Antibody mutations against Legionella Lspi_0812

The target was the UPF0235 protein Lspi_0812 from Legionella: MPDTINYSISVPKVSYQPWLERFPDYLQLTLRVKPASRVNALFIDNANRLQLTLKAKPQDGKANKMLIVYLAKLLRLTQKQVIITAGLQARDKKVRLLVPGVMQEALVNALYECILIQSP

The starting Fv, numbered sequentially along each chain, was: VH: QVQLQQSGPRLVRPSQTLSLTCAISGDSITNKGVSWSWIRQSPSRGLEWLGRTKVGSYQRNDYAVSVKSRITVNPDTSRNQFTLQLNSVTPEDTALYYCARVTVRGEELSQVFDYWGQGTLVTVSS VL: QSALTQPASVSGSPGQSITISCTGTSSDIEEIYVDSWYQQHPDKAPKVLLYEDNKRLSGVSSRFSGSKSGNTASLTISGLQAEDQADYHCSSSSSGFDWVFGGGTKLTVL

Predicted starting complex, target first:
């Protein structure tokens, strides 16, 4: 049985996302990273920035490694499809998700379903 | 008040499909702030998470590696319930099965099982 | 074998404090350490006690507290009462789609 995303539900209206850019062969995310957290989590803050918490400590590239592993698993990509292109030493990072244009809408939809919403 | 009510057969033959249902009251299966899971418990393996479904604008299912090839979790939005199907069962699948709600708590967005069904002991035996 | 290690049993007398430990693992690509604790009475479903180390879910007694040192988390029950006799499970979630539980600790109130 494959893990499937059911697209029979209508797609939500697309809104501006300052943390998401589309290119012909990849999507680029702008992430605010918080290492040494209790959980790995992806959420949008009150300033509409995409936040990523990671359990890994910030030292020795551990947070960067965990970022790649976590996003690849979360989005069902290979680790080679997840590339940190800017901010290797900083909390604000640029990350490329290497996917062809025809797959990008599905990946964006999958990303939205991975973003956590805190219970009231 | 959220309540999860389980139903389904308690005896399943080896090689058959184990099927259980979890009916939700006091919440909606489409609540975007939560997801819905199956967990089992046996003396040899303790508590073992099996899989979950999240029903928002899209449906997302995630499964434990140990059962990924045999498991399906199906939401039914019209009946406000979700099901477990576990194919090709063996006696090692004998366990107490629970459904549970996953909620997001705290400043670091911990995911915990805050409401559980009553449990269903399923025996896999000839 | 679980990636979270708990003692099989602990015991204490009414009014005393007891502590249950749970130890995870750490690697360059995986951090498995406790983020929540569950209580399970006989023939009942588990119920969550703590998340994020020491945060109690609503309705959980302040006698239950948590702490962490490295990859070892501790659940402390102060003012031990007969109704605290139960199994206690630690848990870790790596990504919101992979949960690991400890083997459980049976608490006996003498």
């Amino acid at each position: 049985m494959p893990d499937t995303i059911n697209y029979s539900i209508s797609v939500p209206k697309v809104s501006y996302q300052p943390w998401l850019e589309r290119f012909p062969d990849y999507l680029q995310l702008t992430l605010r990273v918080k290492p040494a957290s209790r959980v790995n989590a992806l959420f949008i803050d009150n300033a509409n920035r995409l936040q990523l918490t990671l359990k890994a400590k910030p030292q020795d590239g551990k947070a960067n490694k965990m970022l790649i592993v976590y996003l690849a698993k979360l989005l069902r990509l290979t680790q080679k499809q997840v590339i940190i292109t800017a901010g290797l030493q900083a909390r604000d990072k640029k990350v490329r998700l290497l996917v062809p244009g025809v797959m990008q809408e599905a990946l964006v939809n999958a990303l939205y379903e991975c973003i956590l919403i805190q219970s009231p | 008040q959220v309540q999860l009510q389980q139903s389904g057969p308690r005896l399943v033959r080896p090689s058959q499909t184990l099927s259980l249902t979890c009916a939700i009251s006091g919440d909606s299966i489409t609540n975007k702030g939560v997801s819905w899971s199956w967990i089992r418990q046996s003396p040899s393996r303790g508590l073992e998470w099996l899989g979950r479904t999240k029903v928002g604008s899209y449906q997302r299912n995630d499964y434990a590696v140990s059962v990924k090839s045999r498991i399906t979790v199906n939401p039914d939005t019209s009946r406000n319930q979700f099901t477990l199907q576990l194919n090709s069962v063996t006696p090692e699948d004998t366990a107490l099965y629970y459904c549970a709600r996953v909620t997001v708590r705290g400043e670091e967005l911990s995911q915990v099982f805050d409401y559980w069904g009553q449990g269903t002991l399923v025996t896999v035996s000839s | 074998q679980s990636a979270l290690t708990q003692p099989a049993s602990v015991s204490g007398s009414p009014g005393q404090s007891i502590t249950i430990s749970c130890t995870g693992t750490s690697s360059d690509i995986e951090e498995i350490y406790v983020d929540s604790w569950y209580q399970q009475h006989p023939d009942k479903a588990p119920k969550v006690l703590l998340y994020e180390d020491n945060k109690r879910l609503s309705g959980v007694s302040s006698r239950f507290s948590g702490s962490k040192s490295g990859n070892t988390a501790s659940l402390t029950i102060s003012g031990l009462q007969a109704e605290d006799q139960a199994d206690y499970h630690c848990s870790s979630s790596s990504s919101g789609f992979d949960w690991v539980f400890g083997g459980g600790t049976k608490l006996t109130v003498l």

All structures and changes in binding came from computation, not experiment.

The first mutant, VH N31R in CDR-H1, was predicted to be helpful and became the reference. Neither side chain held a steady contact with the target, so no direct interaction explained the gain. Elsewhere, VH K54 gained a hydrogen bond to the target's E113 backbone and VH V104 met target I117, while VH T103 and E108 lost hydrogen bonds.

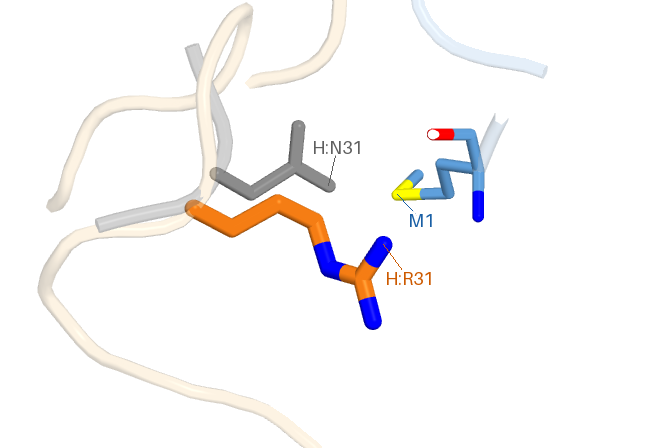
VH N31R is shown with target M1, the old side chain in gray, the new one in orange and the target in blue. In every panel, a dashed line is a polar contact in that particular model; the description keeps to bonds found in a majority of the models.

Combining VH Q111F with VL E31Y was predicted to be very harmful. VH Q111 in CDR-H3 had only grazed target L116, while VL E31 in CDR-L1 had lain against target K55 and hydrogen-bonded to it through its backbone. The mutant could not be placed reliably on the target, leaving the cause unclear.

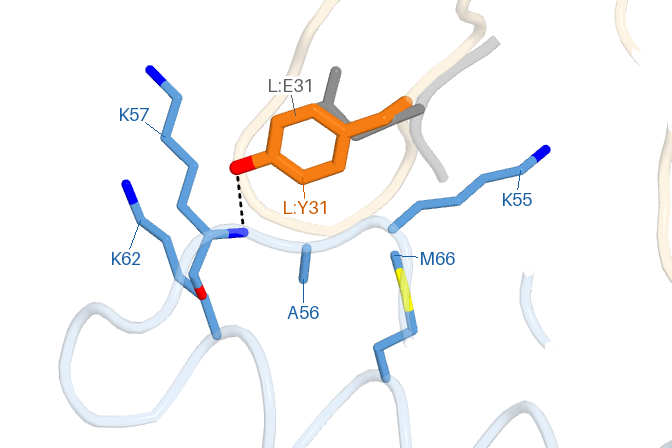
VL E31Y is shown with target K55, A56, K57, K62 and M66.

VH T103R and Q111M, both in CDR-H3, were together predicted to be harmful. Arginine gave up the threonine's contact with target S119, and methionine merely brushed target L116, as glutamine had. The binding mode shifted, and VH V104 lost its hold on target I117, Q118 and the S119 backbone, suggesting that this C-terminal tail mattered.

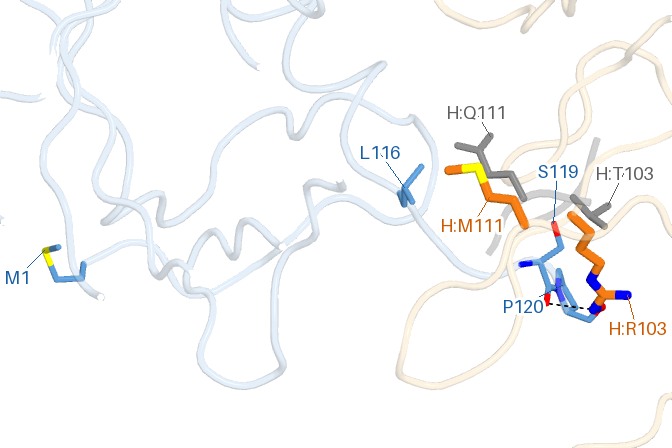
VH T103R and Q111M are shown with target M1, L116, S119 and P120.

The prediction for VH Y58R with VL S93Y was also harmful. In CDR-H2, VH Y58 had hydrogen-bonded to target N109 and rested against N109 and E113, whereas arginine only skimmed that helix. The CDR-L3 mutation exchanged a backbone hydrogen bond to target K55 for a glancing contact with target V39. The Fv shifted, and VL S95 lost contact with target Y70.

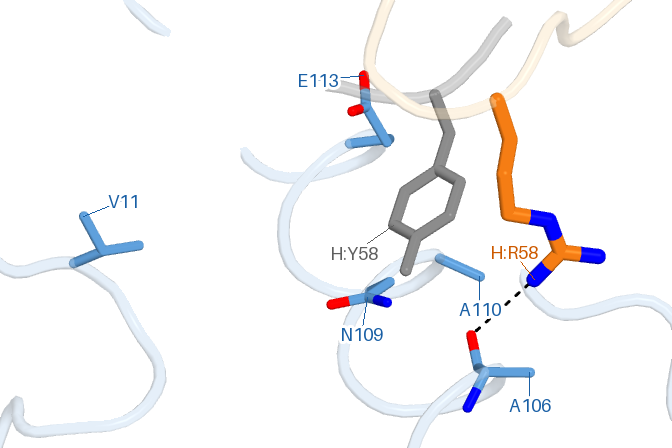
VH Y58R is shown with target A106, N109, A110 and E113.

VH L109K with S110T, in CDR-H3, was predicted to be helpful, and both mutations were carried forward. Lysine kept the leucine's contacts with target F43 and L116 and made a hydrogen bond to target Q118. Its aliphatic stem could plausibly stand in for leucine while offering a polar tip. VH T110 came into light contact with target V39, and the two contributions could not be separated.

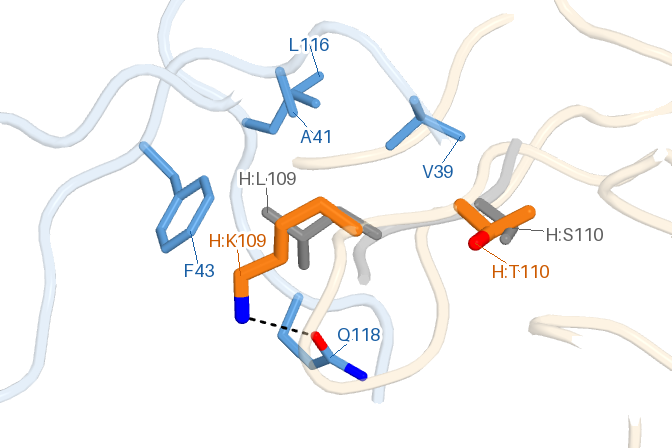
VH L109K and S110T are shown with target V39, F43, L116 and Q118.

On its own, VH G33A in CDR-H1 was predicted to be harmless, with no clear gain. The backbone hydrogen bond to target S119 survived, and the added methyl group settled against target I117. There seemed to be room for a small side chain, but the reference kept glycine.

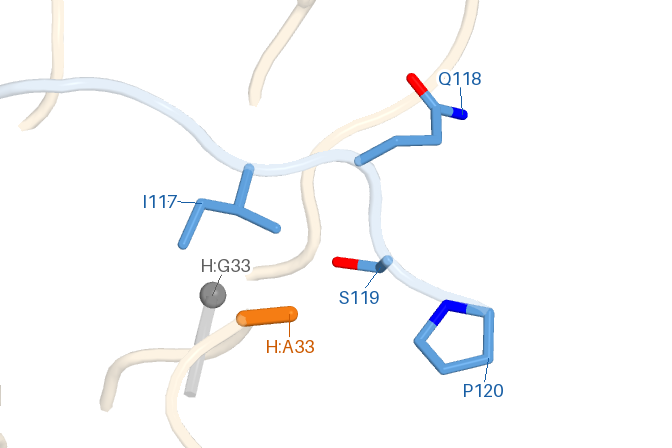
VH G33A is shown with target I117 through P120.

Pairing VH V104L with VL S94D was predicted to be strongly harmful. Valine had fitted against target L116, I117 and Q118, with its main chain bonded to that of S119. Leucine kept only L116 and I117, perhaps because its extra length held the backbones apart. In CDR-L3, aspartate replaced a faint contact with target K55 with a hydrogen bond to target N40, contact with Y70 and a salt bridge to K73, none of which rescued the mutant.

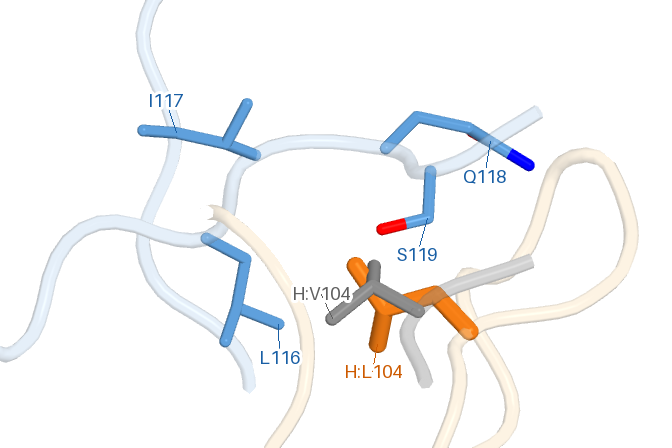
VH V104L is shown with target L116 through S119.

Two CDR-L3 mutations, VL S94Q and G96E, were jointly predicted to be helpful and entered the reference. Glutamine lay against target K55, which serine had scarcely reached, and formed a main-chain hydrogen bond with the target's N40 backbone. Glutamate leaned on target Y70 and hydrogen-bonded to it, where glycine had made no steady contact. VL S27 and I29 also gained backbone hydrogen bonds to target K57. These gains apparently outweighed losses that included the bond from VH K109 to target Q118.

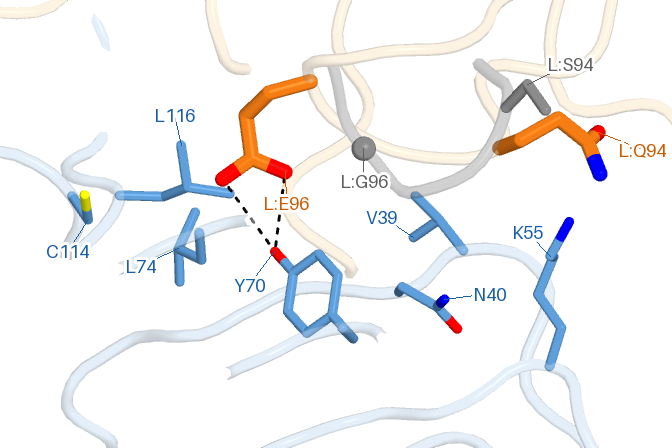
VL S94Q and G96E are shown with target residues including N40, K55 and Y70.

The reversion VH K109L, made with VL Q94A, was predicted to be very harmful. Leucine recovered its contact with target Q118 alongside F43 and L116. Alanine kept the backbone bond with target N40 but no longer reached K55, and VL S27 let go of target K57. A looser VL grip may have contributed, although neither mutation was tested alone.

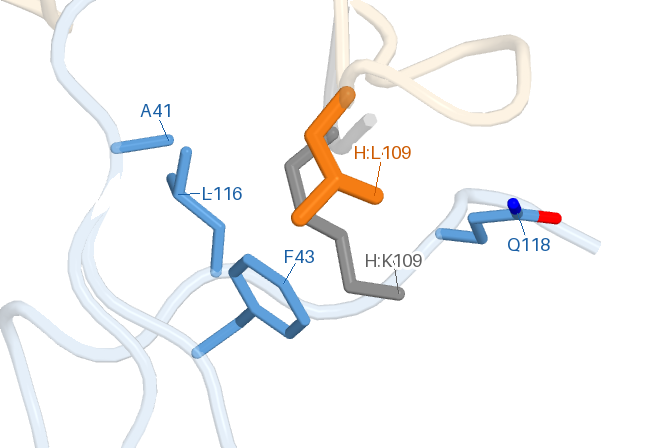
VH K109L is shown with target A41, F43, L116 and Q118.

For VH S57M with VL F97W the predicted effect was helpful, and this mutant became the reference. In CDR-H2, methionine traded the serine's side-chain hydrogen bond to target E113 for packing against target V11 and E113, keeping the backbone bond. In CDR-L3, tryptophan sat on target Y70, K73 and L74, as phenylalanine had. Either larger side chain may have buried more nonpolar surface.

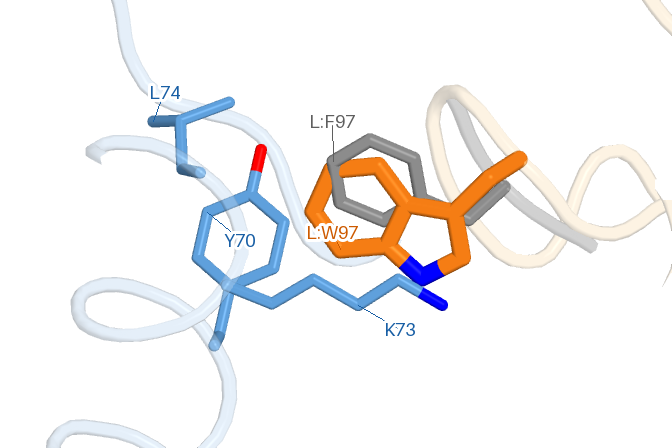
VL F97W is shown with target Y70, K73 and L74.

VH M57Y with VL E96D was predicted to be severely harmful. Tyrosine retained the backbone bond to target E113 but lost the methionine's fit against V11 and E113. Aspartate, one methylene shorter than glutamate, lost target Y70 and only brushed L116. The backbone bonds from VL S27 and I29 to target K57 also disappeared, so both chains gave up contacts.

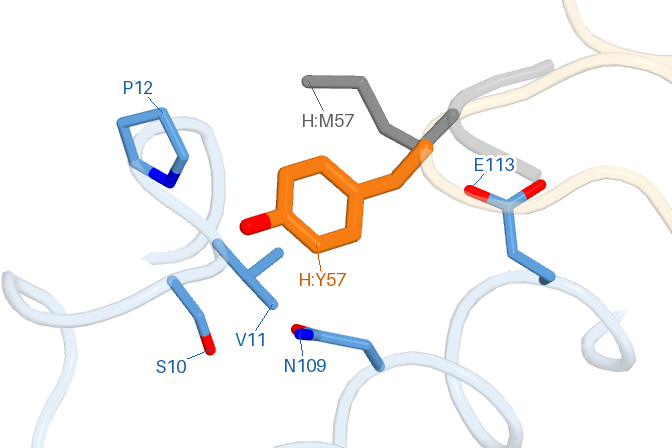
VH M57Y is shown with target S10, V11, P12, N109 and E113.

When VL E96D was combined with VH G56E instead, the prediction was again very harmful. VH G56 in CDR-H2 had been just within reach of target E113, and glutamate put a probably repulsive charge beside it. Aspartate again lost target Y70, this time lying against K73. The repeated loss suggested that reach mattered at VL 96, though a second mutation was present each time.

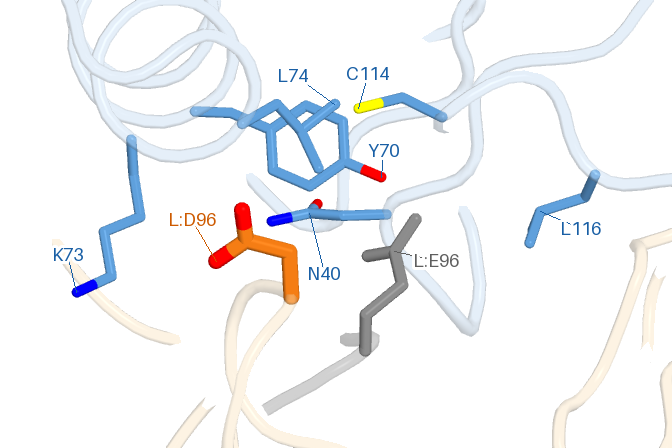
VL E96D is shown with target residues including Y70, K73 and L74.

VH R60Y together with VL S95T was predicted to be harmful. The CDR-H2 arginine had hydrogen-bonded to the backbone of target K73 and L74, a natural arrangement at a helix's C-terminal end, despite the like charge of target R76 nearby. Tyrosine turned to target E113 and C114 instead. Threonine exchanged light contacts around target V39, N40 and Y70 for one with M66, while its neighbours VL Q94 and E96 lost their hydrogen bonds to target N40 and Y70.

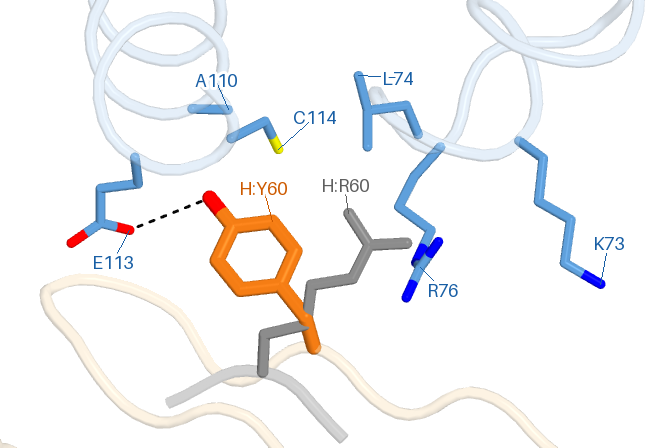
VH R60Y is shown with target K73, L74, R76, E113 and C114.

A strongly harmful effect was predicted for VH V104H with VL W97M. Histidine hydrogen-bonded to target S119 but lost the valine's main-chain pairing with it, along with the contacts to target I117 and Q118. Methionine still reached target Y70, K73 and L74, though a flexible chain may have covered them less well than an indole ring. VL S27 and D28 also lost their backbone bonds to the target.

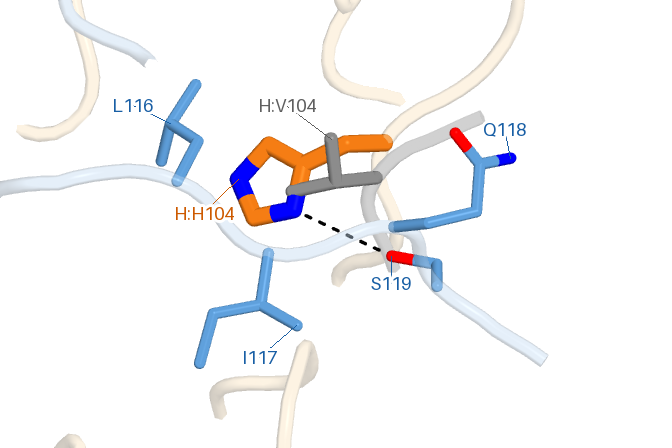
VH V104H is shown with target L116 through S119.

VH Y58K plus V104L was likewise predicted to be very harmful. Lysine made no lasting contact where tyrosine had engaged target N109 and E113, so a positive charge near that glutamate seemed a poor substitute for the ring. Leucine again retained target L116 and I117 while losing Q118 and the hydrogen bonds to S119.

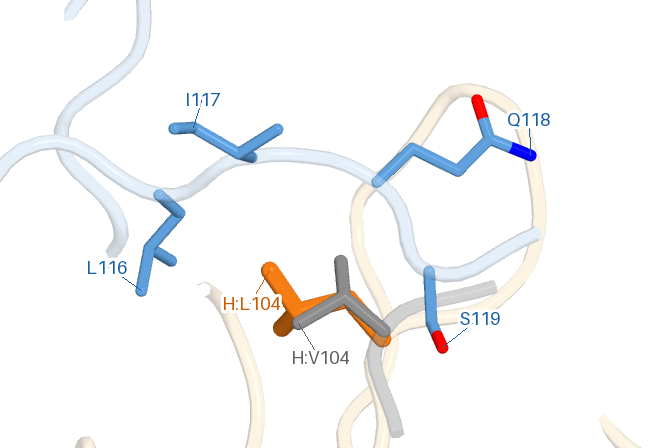
VH V104L is shown with target L116, I117, Q118 and S119.

The single mutation VH R31K was predicted to be essentially neutral, and arginine stayed. In the reference, VH R31 by now rested against target P120, whereas lysine found no steady partner. That contact therefore appeared to contribute little.

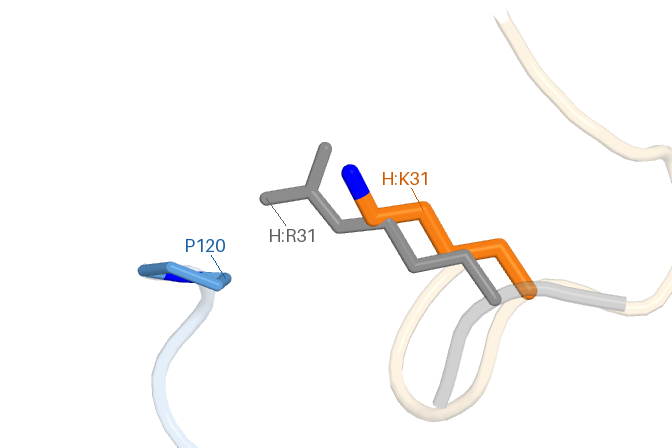
VH R31K is shown with target P120.

VL V34Q with W97Q was predicted to be highly harmful. The CDR-L1 mutation removed a backbone hydrogen bond to target R38. At VL 97, glutamine only grazed target K73 and R76 where tryptophan had covered Y70, K73 and L74, probably because a smaller polar group suited that patch poorly. VH R60 also lost part of its hold on the same helix.

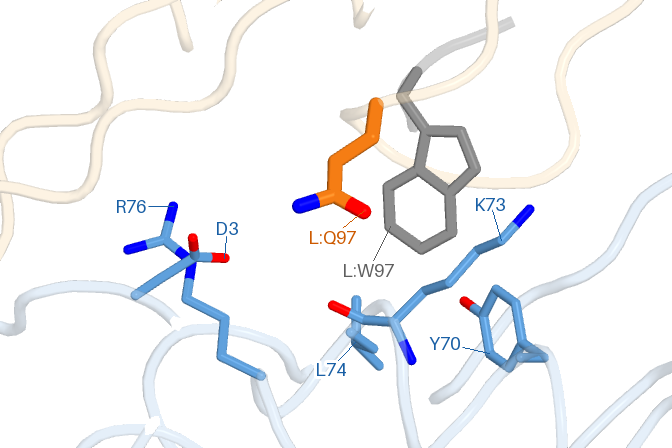
VL W97Q is shown with target Y70, K73, L74 and R76.

The best design carried VH N31R, S57M, L109K and S110T with VL S94Q, G96E and F97W. It was predicted to bind far better than the starting Fv, and its interface was modelled with confidence.

Its sequence was: VH: QVQLQQSGPRLVRPSQTLSLTCAISGDSITRKGVSWSWIRQSPSRGLEWLGRTKVGMYQRNDYAVSVKSRITVNPDTSRNQFTLQLNSVTPEDTALYYCARVTVRGEEKTQVFDYWGQGTLVTVSS VL: QSALTQPASVSGSPGQSITISCTGTSSDIEEIYVDSWYQQHPDKAPKVLLYEDNKRLSGVSSRFSGSKSGNTASLTISGLQAEDQADYHCSSSQSEWDWVFGGGTKLTVL

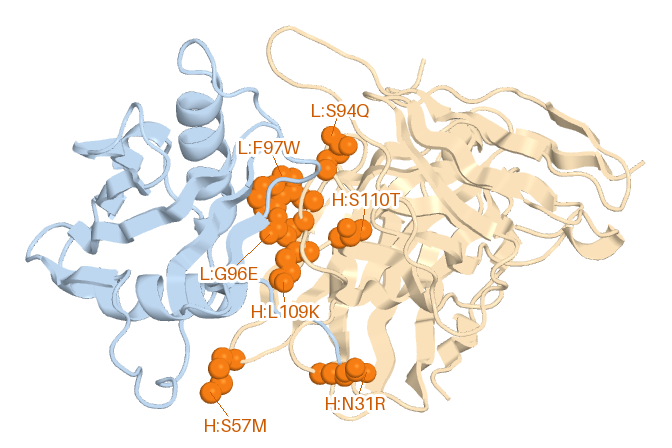
The final complex is shown with the target in pale blue, the Fv in pale orange and the side chains that differ from the start as orange spheres.

On the VH side, the predictions favored a compact valine at 104, with its backbone paired to the target's tail, and lysine at 109 against target F43, accompanied by threonine at 110. They favored methionine at VH 57 and tyrosine at VH 58 around target V11, N109 and E113, and arginine at VH 60 to donate hydrogen bonds to the target's K73 and L74 backbone. At VH 31, arginine and lysine served about equally, for reasons the contacts did not reveal.

On the VL side, they favored a large aromatic at 97 over target Y70, K73 and L74, and polar side chains with enough reach at 94 and 96, glutamine for target K55 and glutamate for target Y70. The CDR-L1 backbone bonds to target R38, K57 and K62 also seemed worth preserving. The predictions argued against enlarging VH 104, putting a basic residue at VH 58 or tyrosine at VH 57 or 60, placing an acid beside target E113, and shrinking VL 94, 96 or 97. Each of these cautions came from double mutants, so the blame on any single position remained an inference.